User: What surface of the target does this binder cover?

Model: The nanobody covers a helical stretch and neighboring strand residues of a bacterial DUF4242 domain-containing protein. The structures and outcomes here reflect how a computational model sees the interface, and none is an experimental measurement.

User: These are the starting sequences.

Target: MARVIVERAFDQPASFADIQAREDQFAWCLEQHRVKFIRSYFSKDRRRMICEYEAPDAETVREVQRTASMPFERIWTAEAFEWE

Nanobody: EVQLVESGGGLVQPGGSLRLSCAASGRTFGVVQMGWFRQAPGKGRELVASIIVSTDIPYYPDSVEGRFTISRDNAKRMVYLQMNSLRAEDTAVYYCAAVRRDAGGQYEFYWGQGTQVTVSS

A model of the two together, with the target as the first chain:
């Protein structure tokens, strides 16, 4: 399992509720591919979003995002660090 | 935890109709989606209908589009599947399913025990 980052950009301001409803619709697909939502950061102008997932790899997340027709710019594997 | 109990399965002729019911109980607060899956012998479980709780927007795969209709009665905590124009290939165990989202955004999946639908001449 790896930490996977999805970068999204929207041409018009988007609603978090609408994005969440879209993901809810594909909750079964996420489960079948072992993709788990961790957290999300949504810009104040509602035009950029960063989503964190735990998943087997970035390609698995890409397949699920395309199946759900979720917009994304880049998807990459990350390692998390915390300050001490 | 969410409990789901299906009913309404049975034997029906090709071209016939059947209505499945699912009673939901327990901690239904936070349920965001409900649906129906089916599993034929030797095959995987497949989605046949779902409905988003907040919007009542349904979804159907192509195999059942136009023949099956999902609906809800929120007051009775019921979900229904109306199945019309039934075919032999619709023969399966049908499962009611629910998806609950917790405060952290994680999904929890709940299943009923299943109800048998048999379509034969």
């Amino acid at each position: 399992m790896a930490r996977v980052i999805v970068e999204r950009a929207f041409d018009q301001p988007a609603s978090f509720a609408d994005i969440q409803a879209r993901e809810d619709q594909f909750a079964w697909c996420l489960e079948q591919h072992r993709v788990k939502f961790i957290r999300s950061y949504f810009s104040k102008d509602r035009r950029r979003m960063i989503c964190e997932y735990e998943a087997p790899d970035a390609e698995t997340v890409r397949e699920v995002q395309r199946t759900a027709s979720m917009p994304f710019e880049r998807i990459w594997t990350a390692e998390a660090f915390e300050w001490e | 935890e969410v409990q789901l109990v299906e009913s309404g399965g049975g034997l029906v002729q090709p071209g016939g109709s059947l209505r499945l019911s699912c009673a939901a109980s327990g901690r239904t607060f936070g349920v965001v989606q409900m649906g129906w899956f089916r599993q034929a012998p030797g095959k995987g479980r497949e989605l046949v209908a779902s409905i988003i709780v907040s919007t009542d927007i349904p979804y159907y795969p192509d195999s059942v589009e136009g023949r099956f209709t999902i609906s809800r009665d929120n007051a009775k905590r019921m979900v229904y599947l109306q199945m019309n124009s039934l075919r032999a290939e619709d023969t399966a165990v049908y499962y009611c399913a629910a998806v609950r989202r917790d405060a952290g955004g994680q999904y929890e999946f709940y299943w009923g025990q299943g109800t048998q639908v048999t379509v034969s001449s």

How are residues identified?

Model: Numbering runs sequentially along each chain, without an antibody scheme. Swapped residues are always the binder's, and the partners they touch are the target's. Each variant is built on and compared with the current lead, initially the starting design.

User: What happens with R101→Q and Y107→L?

Model: Both sit in CDR3. R101 hydrogen-bonds to Q20 and forms a salt bridge with D24. Y107 lies against E23, D24, A27 and L30 and hydrogen-bonds to D24. Predicted affinity falls sharply. The variant cannot be placed reliably, so its contacts are unknown, but removing two polar links to D24 may be costly.

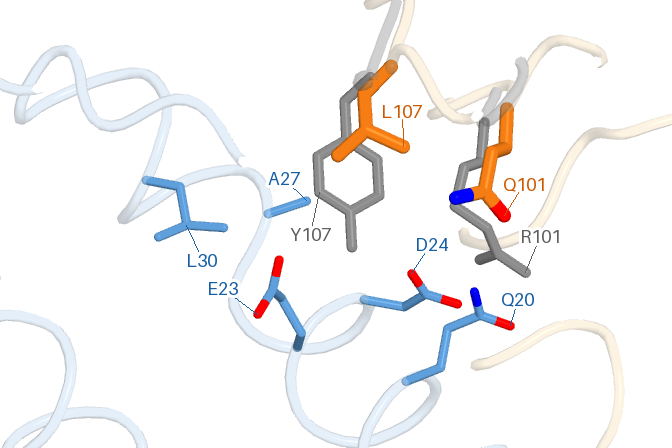
R101→Q and Y107→L overlaid on the earlier pose near target Q20, D24 and A27, with old side chains gray, new ones orange and target residues blue. Here and below, any dashes link polar atoms that lie close in one sampled model; only those that persist from model to model count as bonds in the text.

User: And R101→S with Y107→L?

Model: The same contacts around Q20 and D24 are at stake. The pair is computed to be strongly unfavorable, again without a dependable pose. Neither serine nor glutamine supplies arginine's charge, though the shared leucine prevents separating the causes.

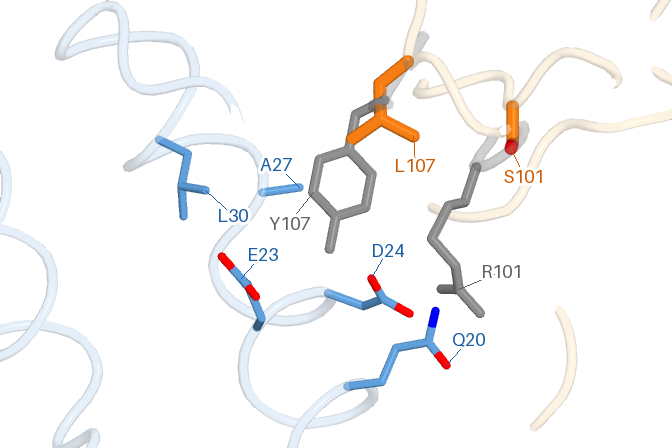
R101→S and Y107→L beside target Q20, E23 and D24.

User: What about Y59→D and V99→Y?

Model: Y59 in CDR2 grazes Q25, and V99 in CDR3 grazes A27. The modelled interface deteriorates greatly, and the binding position is uncertain. Such light contacts hardly explain this, though tyrosine may be too bulky at 99.

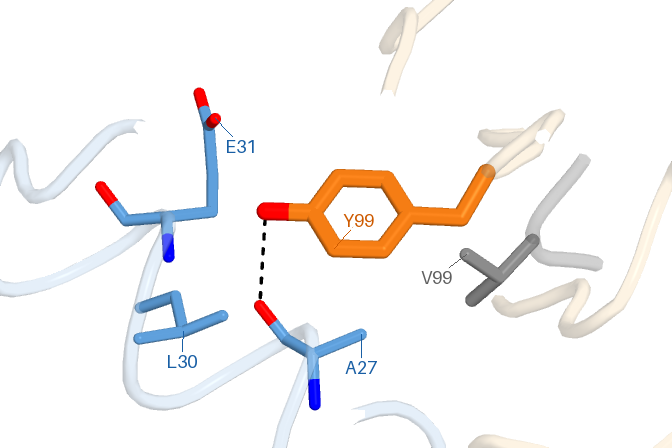
V99→Y near target A27, L30 and E31.

User: How do R101→N and F109→I fare?

Model: R101 engages Q20 and D24, while F109 in CDR3 rests against A27, W28 and E31. This variant comes out far behind in the prediction, with no trustworthy placement. Losing the positive charge, the flat ring or both could be responsible.

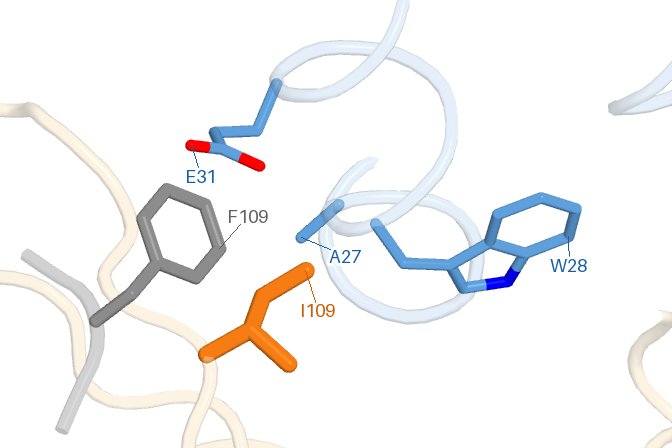
F109→I beside target A27, W28 and E31.

User: Suppose Q33→R, I52→M and Y107→D come together?

Model: Q33 in CDR1 hydrogen-bonds to the D24 backbone and touches Q25. I52 in CDR2 meets D24 and Q25, and Y107 spans the helix. Predicted affinity decreases steeply. No pose is convincing, but aspartate at 107 might be repelled by the acidic E23 and D24.

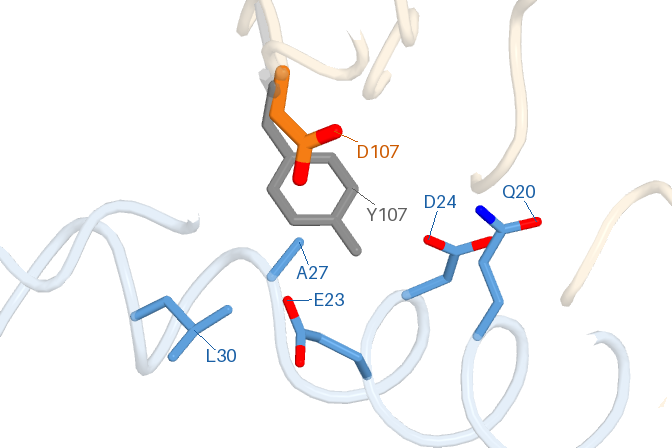
Y107→D overlaid on the earlier pose near target E23, D24 and A27.

User: What do G105→K and F109→M do?

Model: G105 in CDR3 brushes the target's F37, and F109 covers A27, W28 and E31. The combination is computed to be unfavorable, and its geometry is unresolved. Methionine may match W28 less well than a ring, or the loop may need glycine's flexibility.

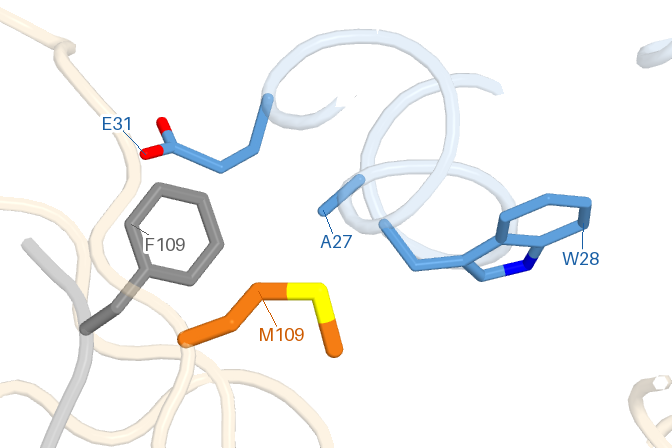
F109→M near target A27, W28 and E31.

User: And I52→T, Q106→N and Y107→M?

Model: I52 and Y107 contact the helix around D24, while Q106 in CDR3 hydrogen-bonds to the backbone of the target's F37. Predicted affinity falls, and no reliable arrangement emerges. Shorter asparagine might miss the strand, and methionine lacks tyrosine's hydroxyl, but neither effect is isolated.

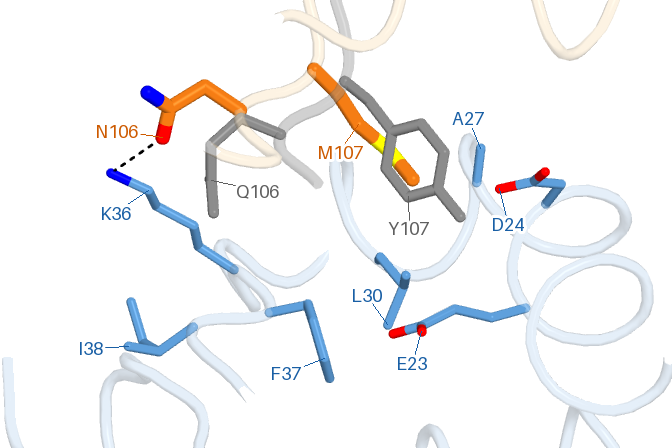
Q106→N and Y107→M near target D24, A27 and F37.

User: What about I52→T with G104→Y?

Model: I52 leans on D24 and Q25, whereas G104 in CDR3 has no consistent partner. Predicted affinity rises, and this variant becomes the current lead. Neither new residue holds a steady contact, although the binder's Q33 now rests against D24. The contacts leave the gain largely unexplained.

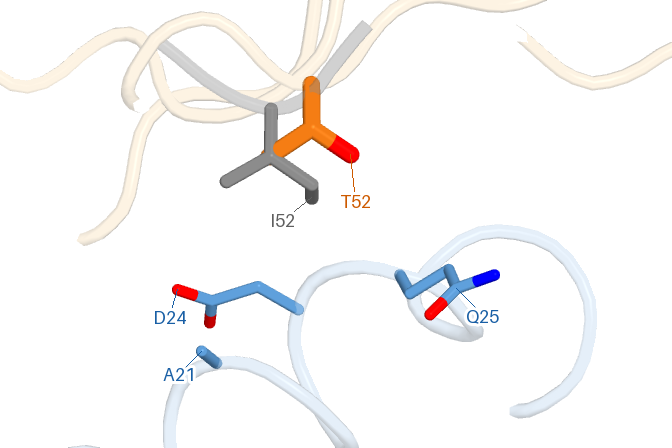
I52→T near target A21, D24 and Q25.

User: How does G105→K with Y107→F compare?

Model: G105 skims the target's F37, and Y107 both covers the helix and hydrogen-bonds to D24. The modelled interface deteriorates. K105 only grazes Q20 and F37, while F107 keeps E23, D24 and A27 but loses L30 and the hydrogen bonds. Elsewhere, the binder's Q33 and S50 leave W28, Q33 gains backbone hydrogen bonds, and R101 trades its Q20 hydrogen bond for an E23 salt bridge. The losses may outweigh those gains.

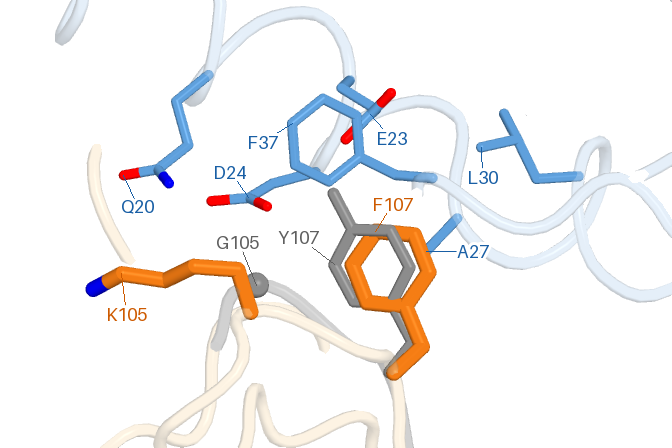
G105→K and Y107→F near target Q20, D24 and F37.

User: What happens with S50→L and R101→D?

Model: S50 in CDR2 touches W28, and R101 pairs with D24 alongside Q20. Predicted affinity decreases drastically, leaving no credible pose. Reversing the charge probably turns attraction to D24 into repulsion, and leucine could also crowd W28.

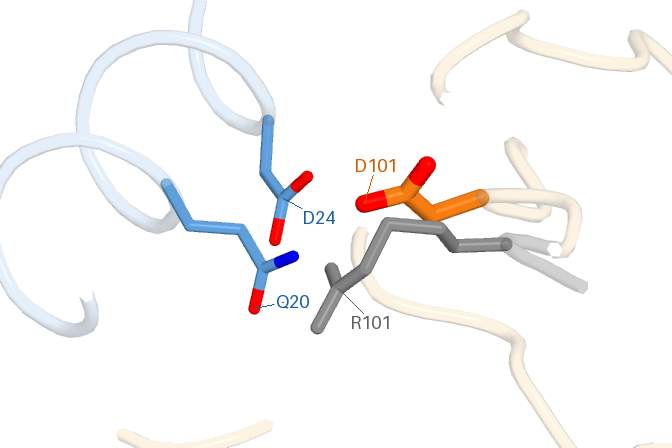
R101→D overlaid on the earlier pose beside target Q20 and D24.

User: And Q33→H with R101→S?

Model: Q33 now sits against D24, Q25 and W28, and R101 holds Q20 and D24. In the prediction, the pair comes out far behind and cannot be positioned with confidence. Losing arginine is the recurring suspect, which obscures histidine's own effect.

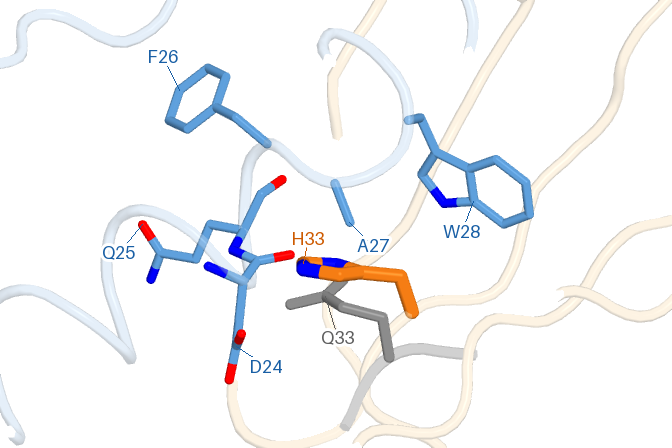
Q33→H near target D24, Q25 and W28.

User: What do M34→N and Y107→P bring?

Model: M34 in CDR1 lightly touches W28, while Y107 stretches from E23 to L30. Predicted affinity falls. Neither replacement keeps a steady contact. The binder's Q33 gains a hydrogen bond to the D24 backbone, but S50 loses W28 and R101 loses its Q20 hydrogen bond. Proline, rigid and lacking a backbone NH, may distort CDR3.

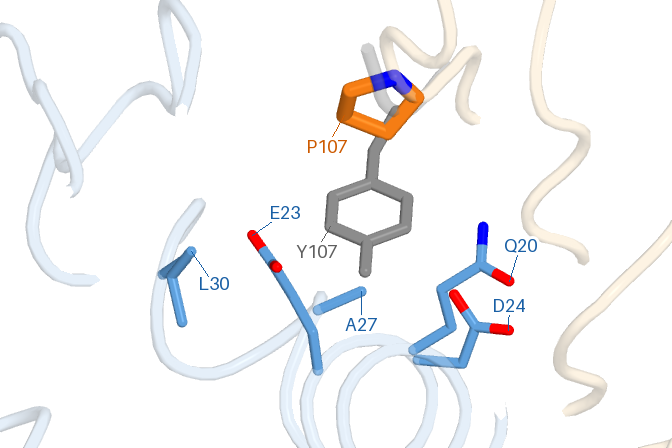
Y107→P near target E23, D24, A27 and L30.

User: How about V99→L, R101→S and Q106→W?

Model: In the current lead, V99 meets A27 and W28, R101 engages Q20 and D24, and Q106 touches K36 and hydrogen-bonds to the target's F37 backbone. The trio is computed to be highly unfavorable, with no settled pose. The missing arginine could account for this, though the two larger side chains may add crowding.

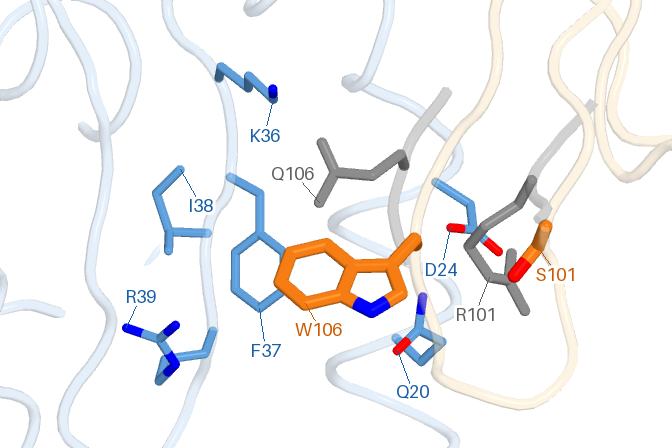
R101→S and Q106→W near target Q20, D24 and F37.

User: What about Q33→N and F109→Y?

Model: Q33 contacts D24, Q25 and W28, and F109 contacts A27, W28 and E31. The modelled interface improves, making this the current lead. N33 hydrogen-bonds to W28 and the D24 backbone. Y109 retains the ring's contacts and adds a hydrogen bond to the A27 backbone. These bonds plausibly outweigh the binder's S50 losing touch with W28, but neither swap can take sole credit.

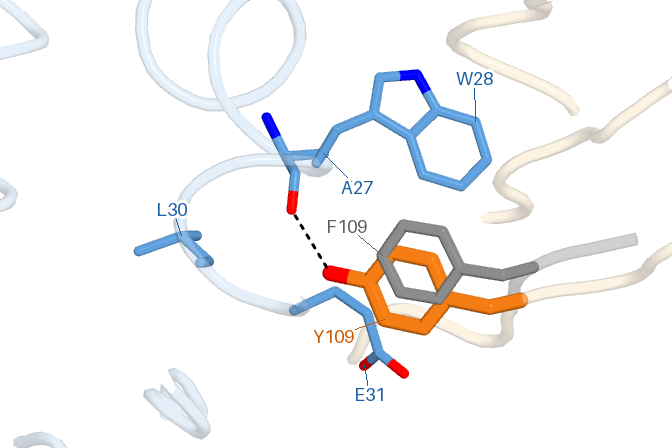
F109→Y beside target A27, W28 and E31.

User: And M34→N with Q106→R?

Model: M34 has no stable partner by now, and Q106 hydrogen-bonds to the backbones of the target's F37 and I38. Predicted affinity increases, so both swaps join the current lead. N34 just brushes W28. R106 lies against F37 and keeps the I38 hydrogen bond. Its long side chain may cover the strand well enough to offset the nearby positive charge of the target's R39.

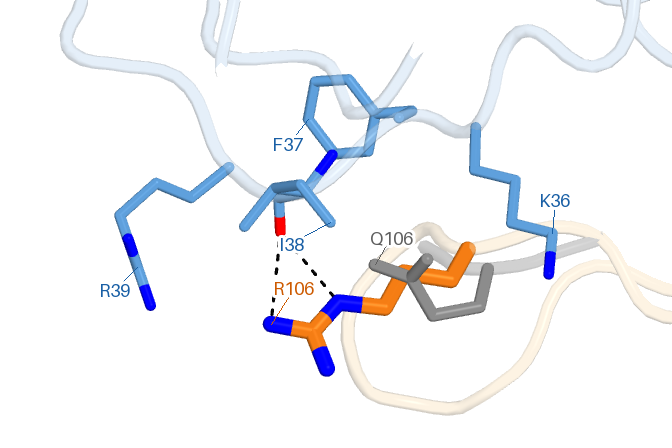
Q106→R near target F37, I38 and R39.

User: What happens with V99→A, Y107→L and E108→D?

Model: V99 touches A27 and W28. Y107 covers E23, D24, A27 and L30, hydrogen-bonding to the first two, and E108, also in CDR3, has no steady partner. The variant comes out ahead in the prediction and becomes the current lead.

A99 keeps W28, L107 touches A27 and hydrogen-bonds to K36 through its backbone, and D108 forms a salt bridge with K36. The binder's R101 adds a salt bridge with E23, and R106 gains contact with I38. Smaller side chains may let CDR3 settle toward the strand. Leucine's earlier setbacks both came with the loss of R101, suggesting that its effect depends on its neighbors.

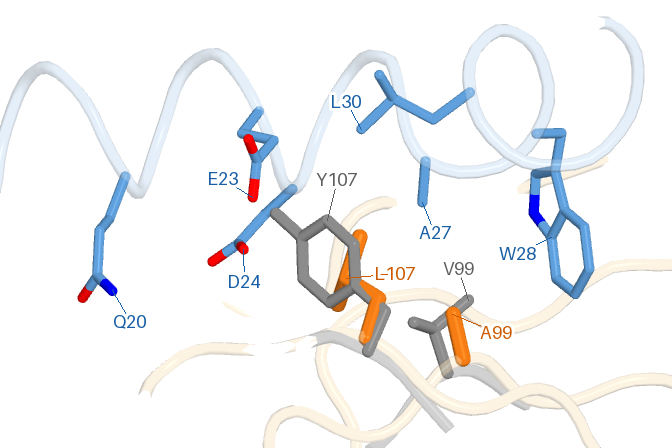
V99→A and Y107→L near target D24, A27 and W28.

User: Which design is best overall?

Model: The current lead, with a confidently modelled interface and predicted affinity far above the start. It carries Q33→N, M34→N, I52→T, V99→A, G104→Y, Q106→R, Y107→L, E108→D and F109→Y.

Its sequence is: EVQLVESGGGLVQPGGSLRLSCAASGRTFGVVNNGWFRQAPGKGRELVASITVSTDIPYYPDSVEGRFTISRDNAKRMVYLQMNSLRAEDTAVYYCAAARRDAYGRLDYYWGQGTQVTVSS

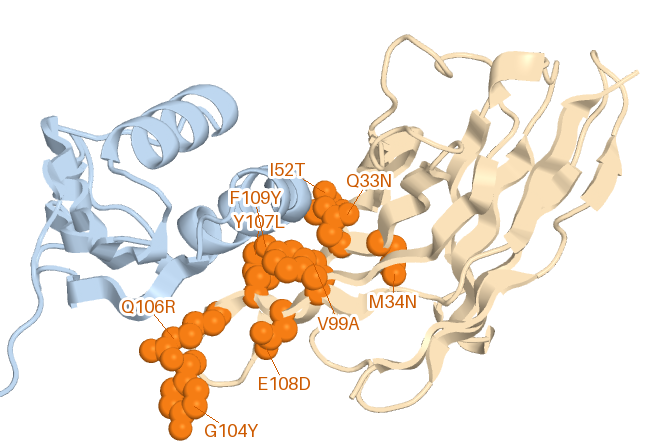
The whole final complex, with the target pale blue, the binder pale orange and side chains that differ from the start as orange spheres.

User: What does this target want from a binder?

Model: The predictions favor arginine at binder position 101, facing the target's Q20, E23 and D24. Every variant replacing it falls far behind, although each also carries other swaps.

They also favor enclosing the target's W28 with the binder's nonpolar F37, L47, A97, A99 and W111, plus a ring at 109. Binder Y109 and N33 add hydrogen bonds to the helix, while V32 and T52 rest against D24. Along the strand, the preferred combination is R106 against target F37 and I38, with the L107 backbone and acidic D108 engaging K36.

The predictions argue against neutral or acidic residues at 101, bulk at 99, lysine at 105, aspartate or proline at 107, and losing the ring at 109. Since no swap appears alone, these preferences apply most securely to the combinations modelled.